Q: What surface does this nanobody cover on its target, phosphoribosylglycinamide formyltransferase from Actinomycetota?

The target sequence is MPHPIMFDDDDPYLIRVREIALALPEATEVVAHGRPTFRCGKMFANYGGGEKGTKVRHDQSILFIPDDSERQALEEDSRFFVPAYLGAYGWLGLLLDDATDWTEVAELLDASYRQIAPKRAIAELDTR

The starting nanobody is EVQLVESGGGLVQAGGSLRLSCVASGITVEKAVLAWYRQPPGNERDWVATIVLRLINYADSVKGRFTVSRDNAKNTLYLQMNSLEPEDTATYYCWDQNGQIWGQGTLVTVSS

A: It covers a mostly helical patch, comprising target residues 16 to 24, 101 to 114 and the chain's tail. Numbering is sequential along each chain, with no antibody scheme. All structures and binding effects here are computed by a model, not measured.

Q: The starting design is the running best. What does swapping its leucine 55 to isoleucine do?

A: It brings a large predicted loss. Leu55, in CDR2, lies against the target's Ile20, Ala23 and Leu24, but the variant has no reliable placement. Isoleucine is equally nonpolar, so its branching near the backbone may be the problem.

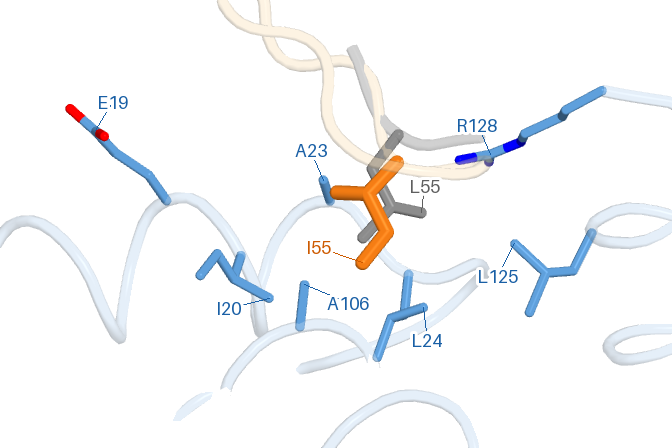
Leucine 55 to isoleucine near target Ile20, Ala23 and Leu24, with the old side chain gray, the new one orange and target residues blue. These views use one predicted model apiece and draw its polar contacts as dashes; the text follows the consensus of the predictions, so the two can differ.

Q: What about threonine 50 to asparagine, arginine 54 to glutamine, leucine 55 to valine and tryptophan 95 to aspartate together?

A: Predicted binding is much weaker. In CDR2, Thr50 normally hydrogen-bonds to target Glu19 and Arg54 holds the target's tail, while Trp95 in CDR3 has no consistent contact. The new pose is uncertain, and no single swap can be blamed.

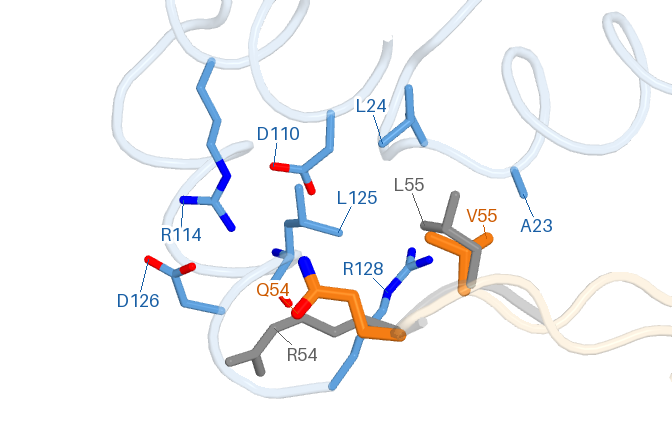
Arginine 54 to glutamine and leucine 55 to valine, overlaid on the earlier pose near target Ala23, Leu24 and Leu125.

Q: And leucine 53 to alanine?

A: That is predicted to destabilize the complex greatly. Leu53 in CDR2 covers target Ala106 and Glu107. The model cannot settle on a pose with alanine, whose lone methyl group probably covers too little of that helix.

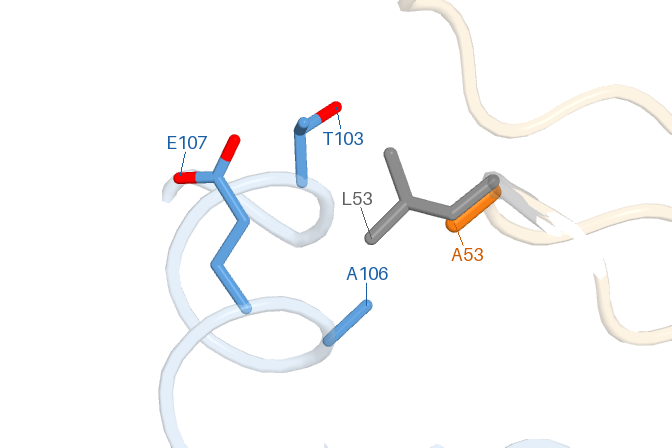
Leucine 53 to alanine, overlaid on the earlier pose beside target Thr103, Ala106 and Glu107.

Q: How does leucine 55 to tyrosine fare?

A: It gives a clear predicted loss, though a smaller one than isoleucine. Again no dependable pose emerges. A rigid ring may fit poorly where leucine meets target Ile20, Ala23 and Leu24.

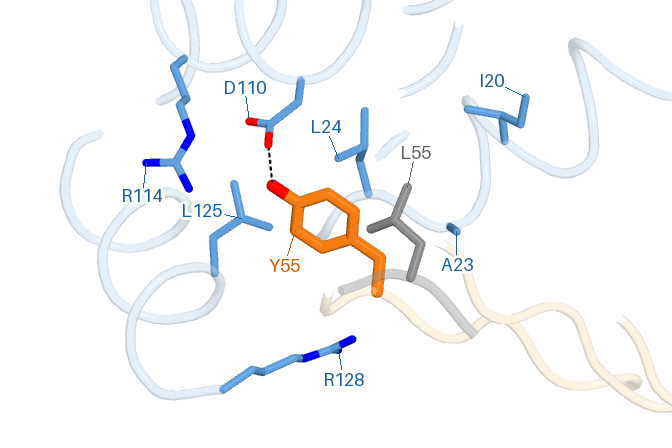
Leucine 55 to tyrosine near target Ile20, Ala23 and Leu24.

Q: The next round combines lysine 31 to glutamine, alanine 32 to leucine, arginine 54 to glutamine and leucine 55 to phenylalanine. What happens?

A: Predicted binding is far weaker. In CDR1, Lys31 ordinarily bonds through its backbone to target Thr103, which Ala32 only grazes. Another ring at 55 is a suspect, but four swaps and an unresolved pose leave the cause open.

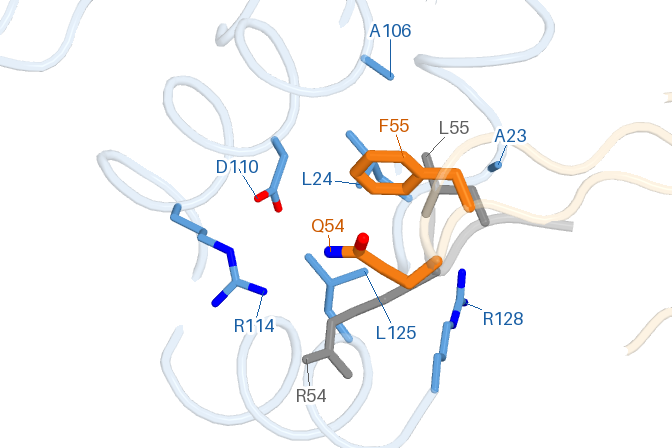
Leucine 55 to phenylalanine and arginine 54 to glutamine near target Leu24, Arg114 and Leu125.

Q: What about glutamine 97 to arginine?

A: The predicted loss is large. Gln97 in CDR3 hydrogen-bonds to target Arg16 and rests against it and Trp102. The variant cannot be placed with confidence, plausibly because its positive charge would face Arg16's.

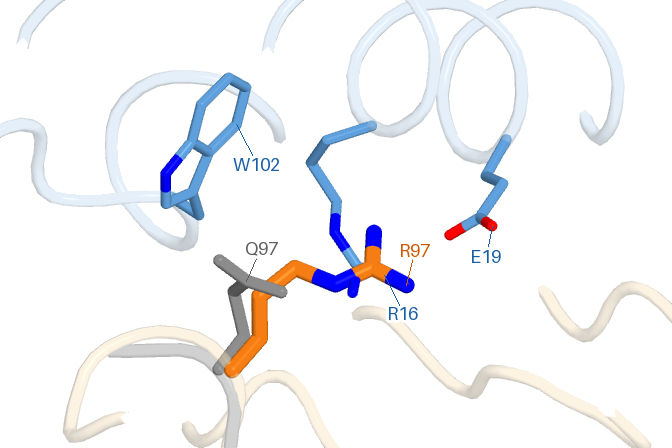
Glutamine 97 to arginine, overlaid on the earlier pose near target Arg16 and Trp102.

Q: And alanine 32 to proline, valine 52 to leucine, arginine 54 to methionine and asparagine 98 to aspartate?

A: Together they are predicted to weaken binding sharply, and no trustworthy pose remains. Val52 in CDR2 normally touches target Ala106, and Asn98 in CDR3 hydrogen-bonds to target Asp101 and the Trp102 backbone. Aspartate could repel Asp101, but this round does not isolate that effect.

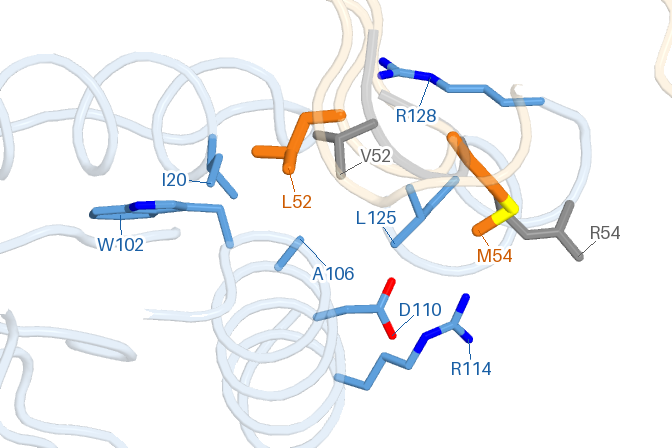
Arginine 54 to methionine and valine 52 to leucine, overlaid on the earlier pose near target Ala106, Arg114 and Leu125.

Q: What does leucine 55 to methionine do?

A: It yields a large predicted gain and becomes the running best. Met55 keeps the contacts with target Ile20, Ala23 and Leu24 and adds Ala106, while the binder's Val52 now reaches Ile20. A flexible, unbranched chain seems to fit between the two target helices better than branched or aromatic ones.

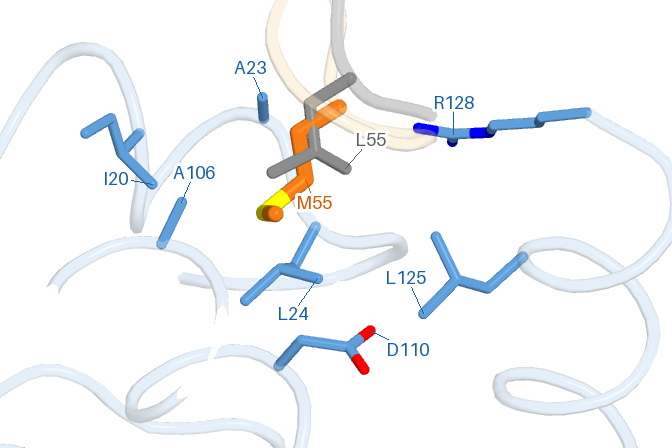
Leucine 55 to methionine among target Ile20, Ala23, Leu24 and Ala106.

Q: With Met55 carried forward, how does valine 33 to glutamate fare?

A: Predicted binding is much weaker. Val33 in CDR1 sits against target Trp102, whereas the glutamate variant finds no convincing pose. Burying a charge against that ring is probably costly.

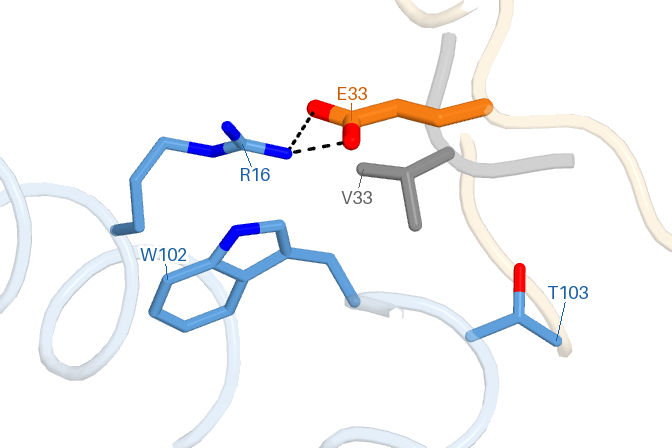
Valine 33 to glutamate near target Trp102 and Thr103.

Q: And glutamine 97 to methionine?

A: This is predicted to strengthen binding clearly, making it the running best. Met97 gives up the hydrogen bond to target Arg16 but still lies against Arg16 and Trp102, suggesting that nonpolar packing matters more here. Elsewhere, the binder's Tyr37 gains a hydrogen bond to target Glu19, Val33 meets target Thr103, and Asn57 meets target Leu22.

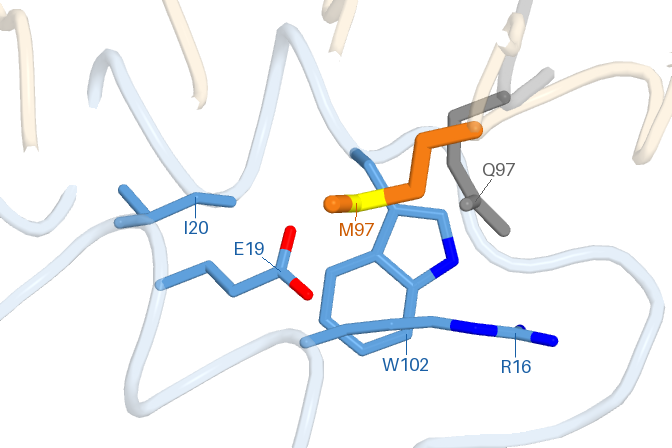
Glutamine 97 to methionine beside target Arg16 and Trp102.

Q: With both methionines in place, what about arginine 54 to glutamine alone?

A: Predicted binding is about the same, so the running best stands. Arg54 touches target Leu125, Asp126 and Arg128 and bonds to the backbone of the latter two, but sits near the positive Arg114. Glutamine bonds to the Leu125 and Asp126 backbone instead. Relief from repulsion may offset the lost packing.

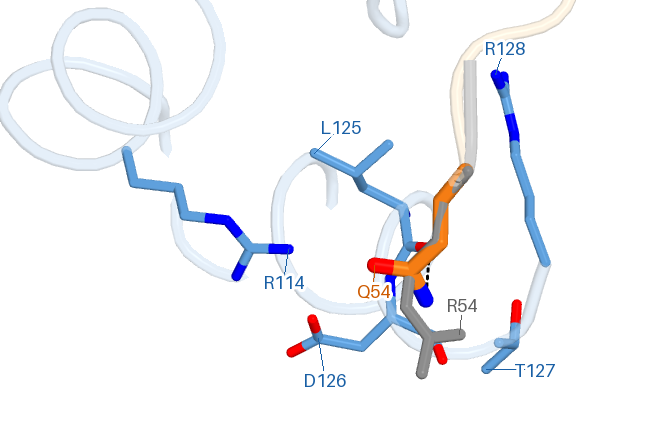
Arginine 54 to glutamine near target Arg114, Leu125, Asp126 and Arg128.

Q: What about isoleucine 56 to threonine?

A: There is no real predicted change, and it is not kept. Either side chain at this CDR2 position only brushes target Ala23 and Arg128, which likely explains the tolerance.

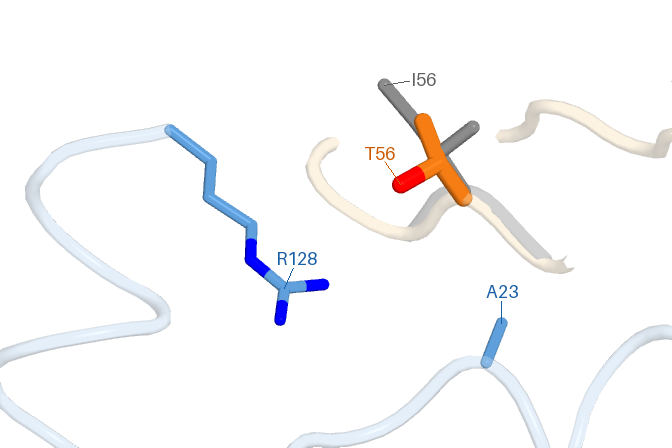
Isoleucine 56 to threonine near target Ala23 and Arg128.

Q: And arginine 54 to asparagine?

A: Predicted binding again holds level, and Arg54 stays. Asparagine trades arginine's tail contacts and its closeness to target Arg114 for a hydrogen bond to the target's Leu125 backbone. Several polar side chains apparently suffice here.

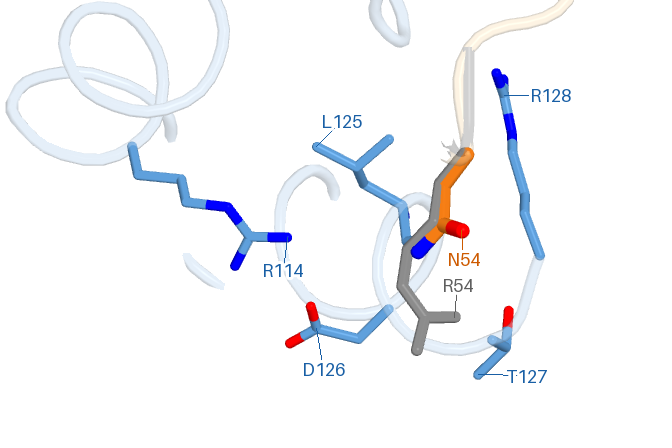
Arginine 54 to asparagine near target Arg114 and Leu125.

Q: How does asparagine 57 to lysine fare?

A: It is predicted to destabilize the complex substantially. Lysine still touches target Leu22 and Ala23, but loses the hydrogen bond from this CDR2 position to the target's Glu19 backbone. The binder's Trp47 and Thr50 also stop packing against Glu19. Lysine may be too long for that close approach.

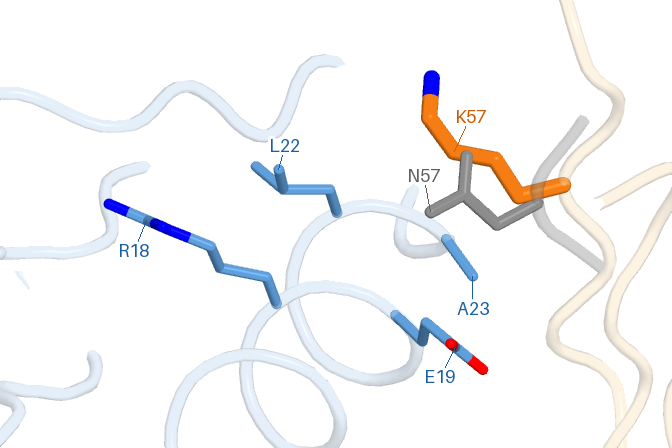
Asparagine 57 to lysine near target Glu19, Leu22 and Ala23.

Q: What does threonine 50 to asparagine do by itself?

A: A large predicted loss follows, with the pose left in doubt. Thr50 both hydrogen-bonds to target Glu19 and nestles against it. Asparagine can also donate a hydrogen bond, so threonine's shape probably matters.

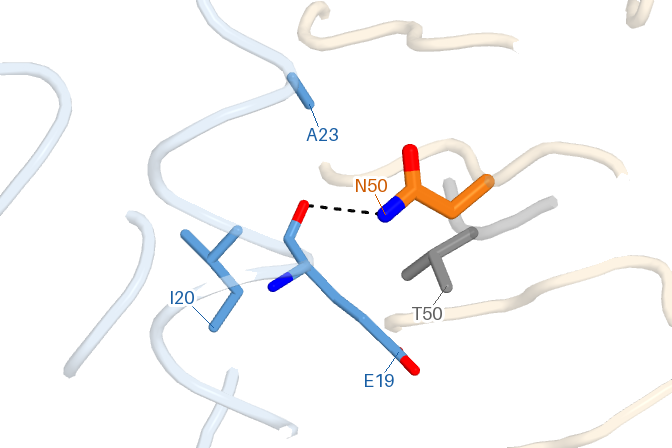
Threonine 50 to asparagine near target Glu19.

Q: And methionine 97 to aspartate?

A: Predicted binding is far weaker. Asp97 forms a salt bridge with target Arg16, and the binder's Lys31 forms another with target Glu107. However, position 97 leaves target Trp102, and the binder's Tyr37 and Trp47 lose their contacts with target Glu19. Charge pairing apparently cannot make up for these.

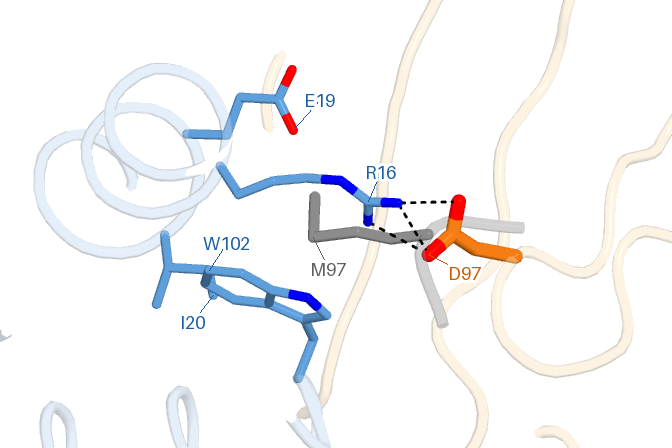
Methionine 97 to aspartate near target Arg16, Glu19 and Trp102.

Q: What about methionine 97 to proline?

A: That is predicted to weaken binding greatly. Proline touches target Arg16 but no longer Trp102, and the binder's Val33 loses target Thr103. Though nonpolar, proline may be too short or may constrain the loop.

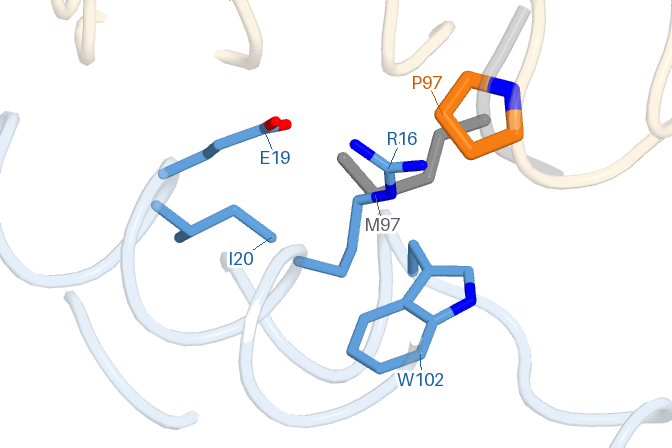
Methionine 97 to proline near target Arg16 and Trp102.

Q: How do lysine 31 to arginine, valine 33 to alanine, asparagine 57 to serine and methionine 97 to isoleucine fare together?

A: They give a clear predicted gain and become the running best. Arg31 keeps the backbone bond to target Thr103 and adds a salt bridge with Glu107. Ala33 retains only target Trp102, Ser57 preserves the bond to the target's Glu19 backbone, and Ile97 still spans target Arg16 and Trp102. The binder's Val52 and Leu53 gain target Thr103, while its Tyr37 loses target Glu19 and its Met55 loses target Ile20. No individual swap can take the credit.

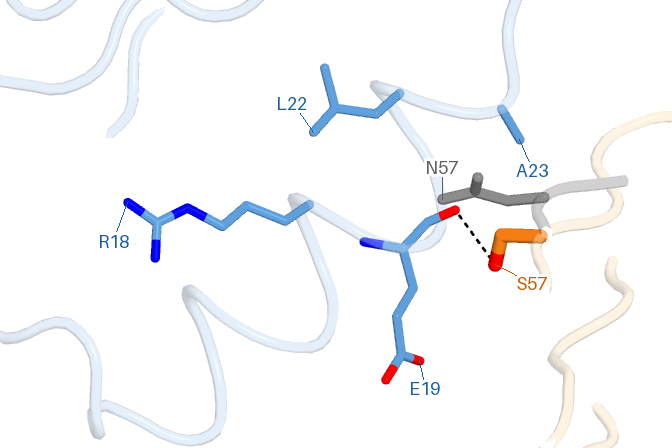
Asparagine 57 to serine near target Glu19, Leu22 and Ala23.

Q: Which design is best overall?

A: That one, carrying Arg31, Ala33, Met55, Ser57 and Ile97. Its predicted binding is much stronger than at the start, and its modelled interface is confident.

Its sequence is EVQLVESGGGLVQAGGSLRLSCVASGITVERAALAWYRQPPGNERDWVATIVLRMISYADSVKGRFTVSRDNAKNTLYLQMNSLEPEDTATYYCWDINGQIWGQGTLVTVSS

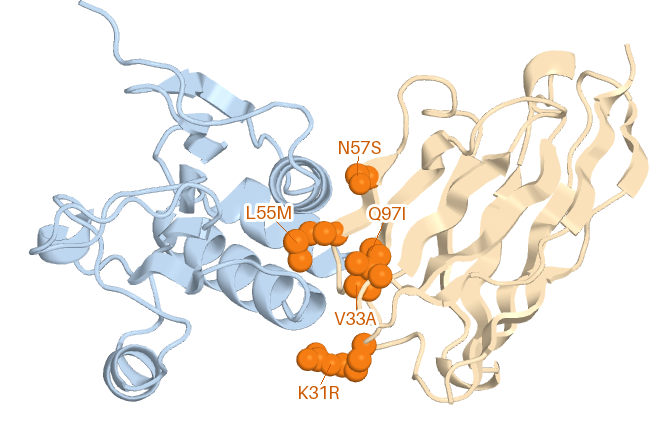
The final complex, with the target pale blue, the binder pale orange and side chains that differ from the start as orange spheres.

Q: So what does this target want from a binder?

A: The predictions favor a nonpolar center: flexible methionine at binder position 55 against target Ala23, Leu24 and Ala106, leucine at 53 over target Ala106 and Glu107, a small nonpolar residue at 33 against target Trp102, and methionine or isoleucine at 97 reaching both Arg16 and Trp102.

Around it, they favor threonine at 50 and a short hydrogen-bonding residue at 57 to hold target Glu19. The best design also pairs Arg31 with target Glu107 and Asn98 with target Asp101, though neither position is tested alone. Position 54 tolerates arginine, glutamine or asparagine, and 56 accepts threonine.

They disfavor isoleucine or rings at 55, alanine at 53, glutamate at 33, asparagine at 50, lysine at 57, and charge or proline at 97, even when that charge makes a salt bridge.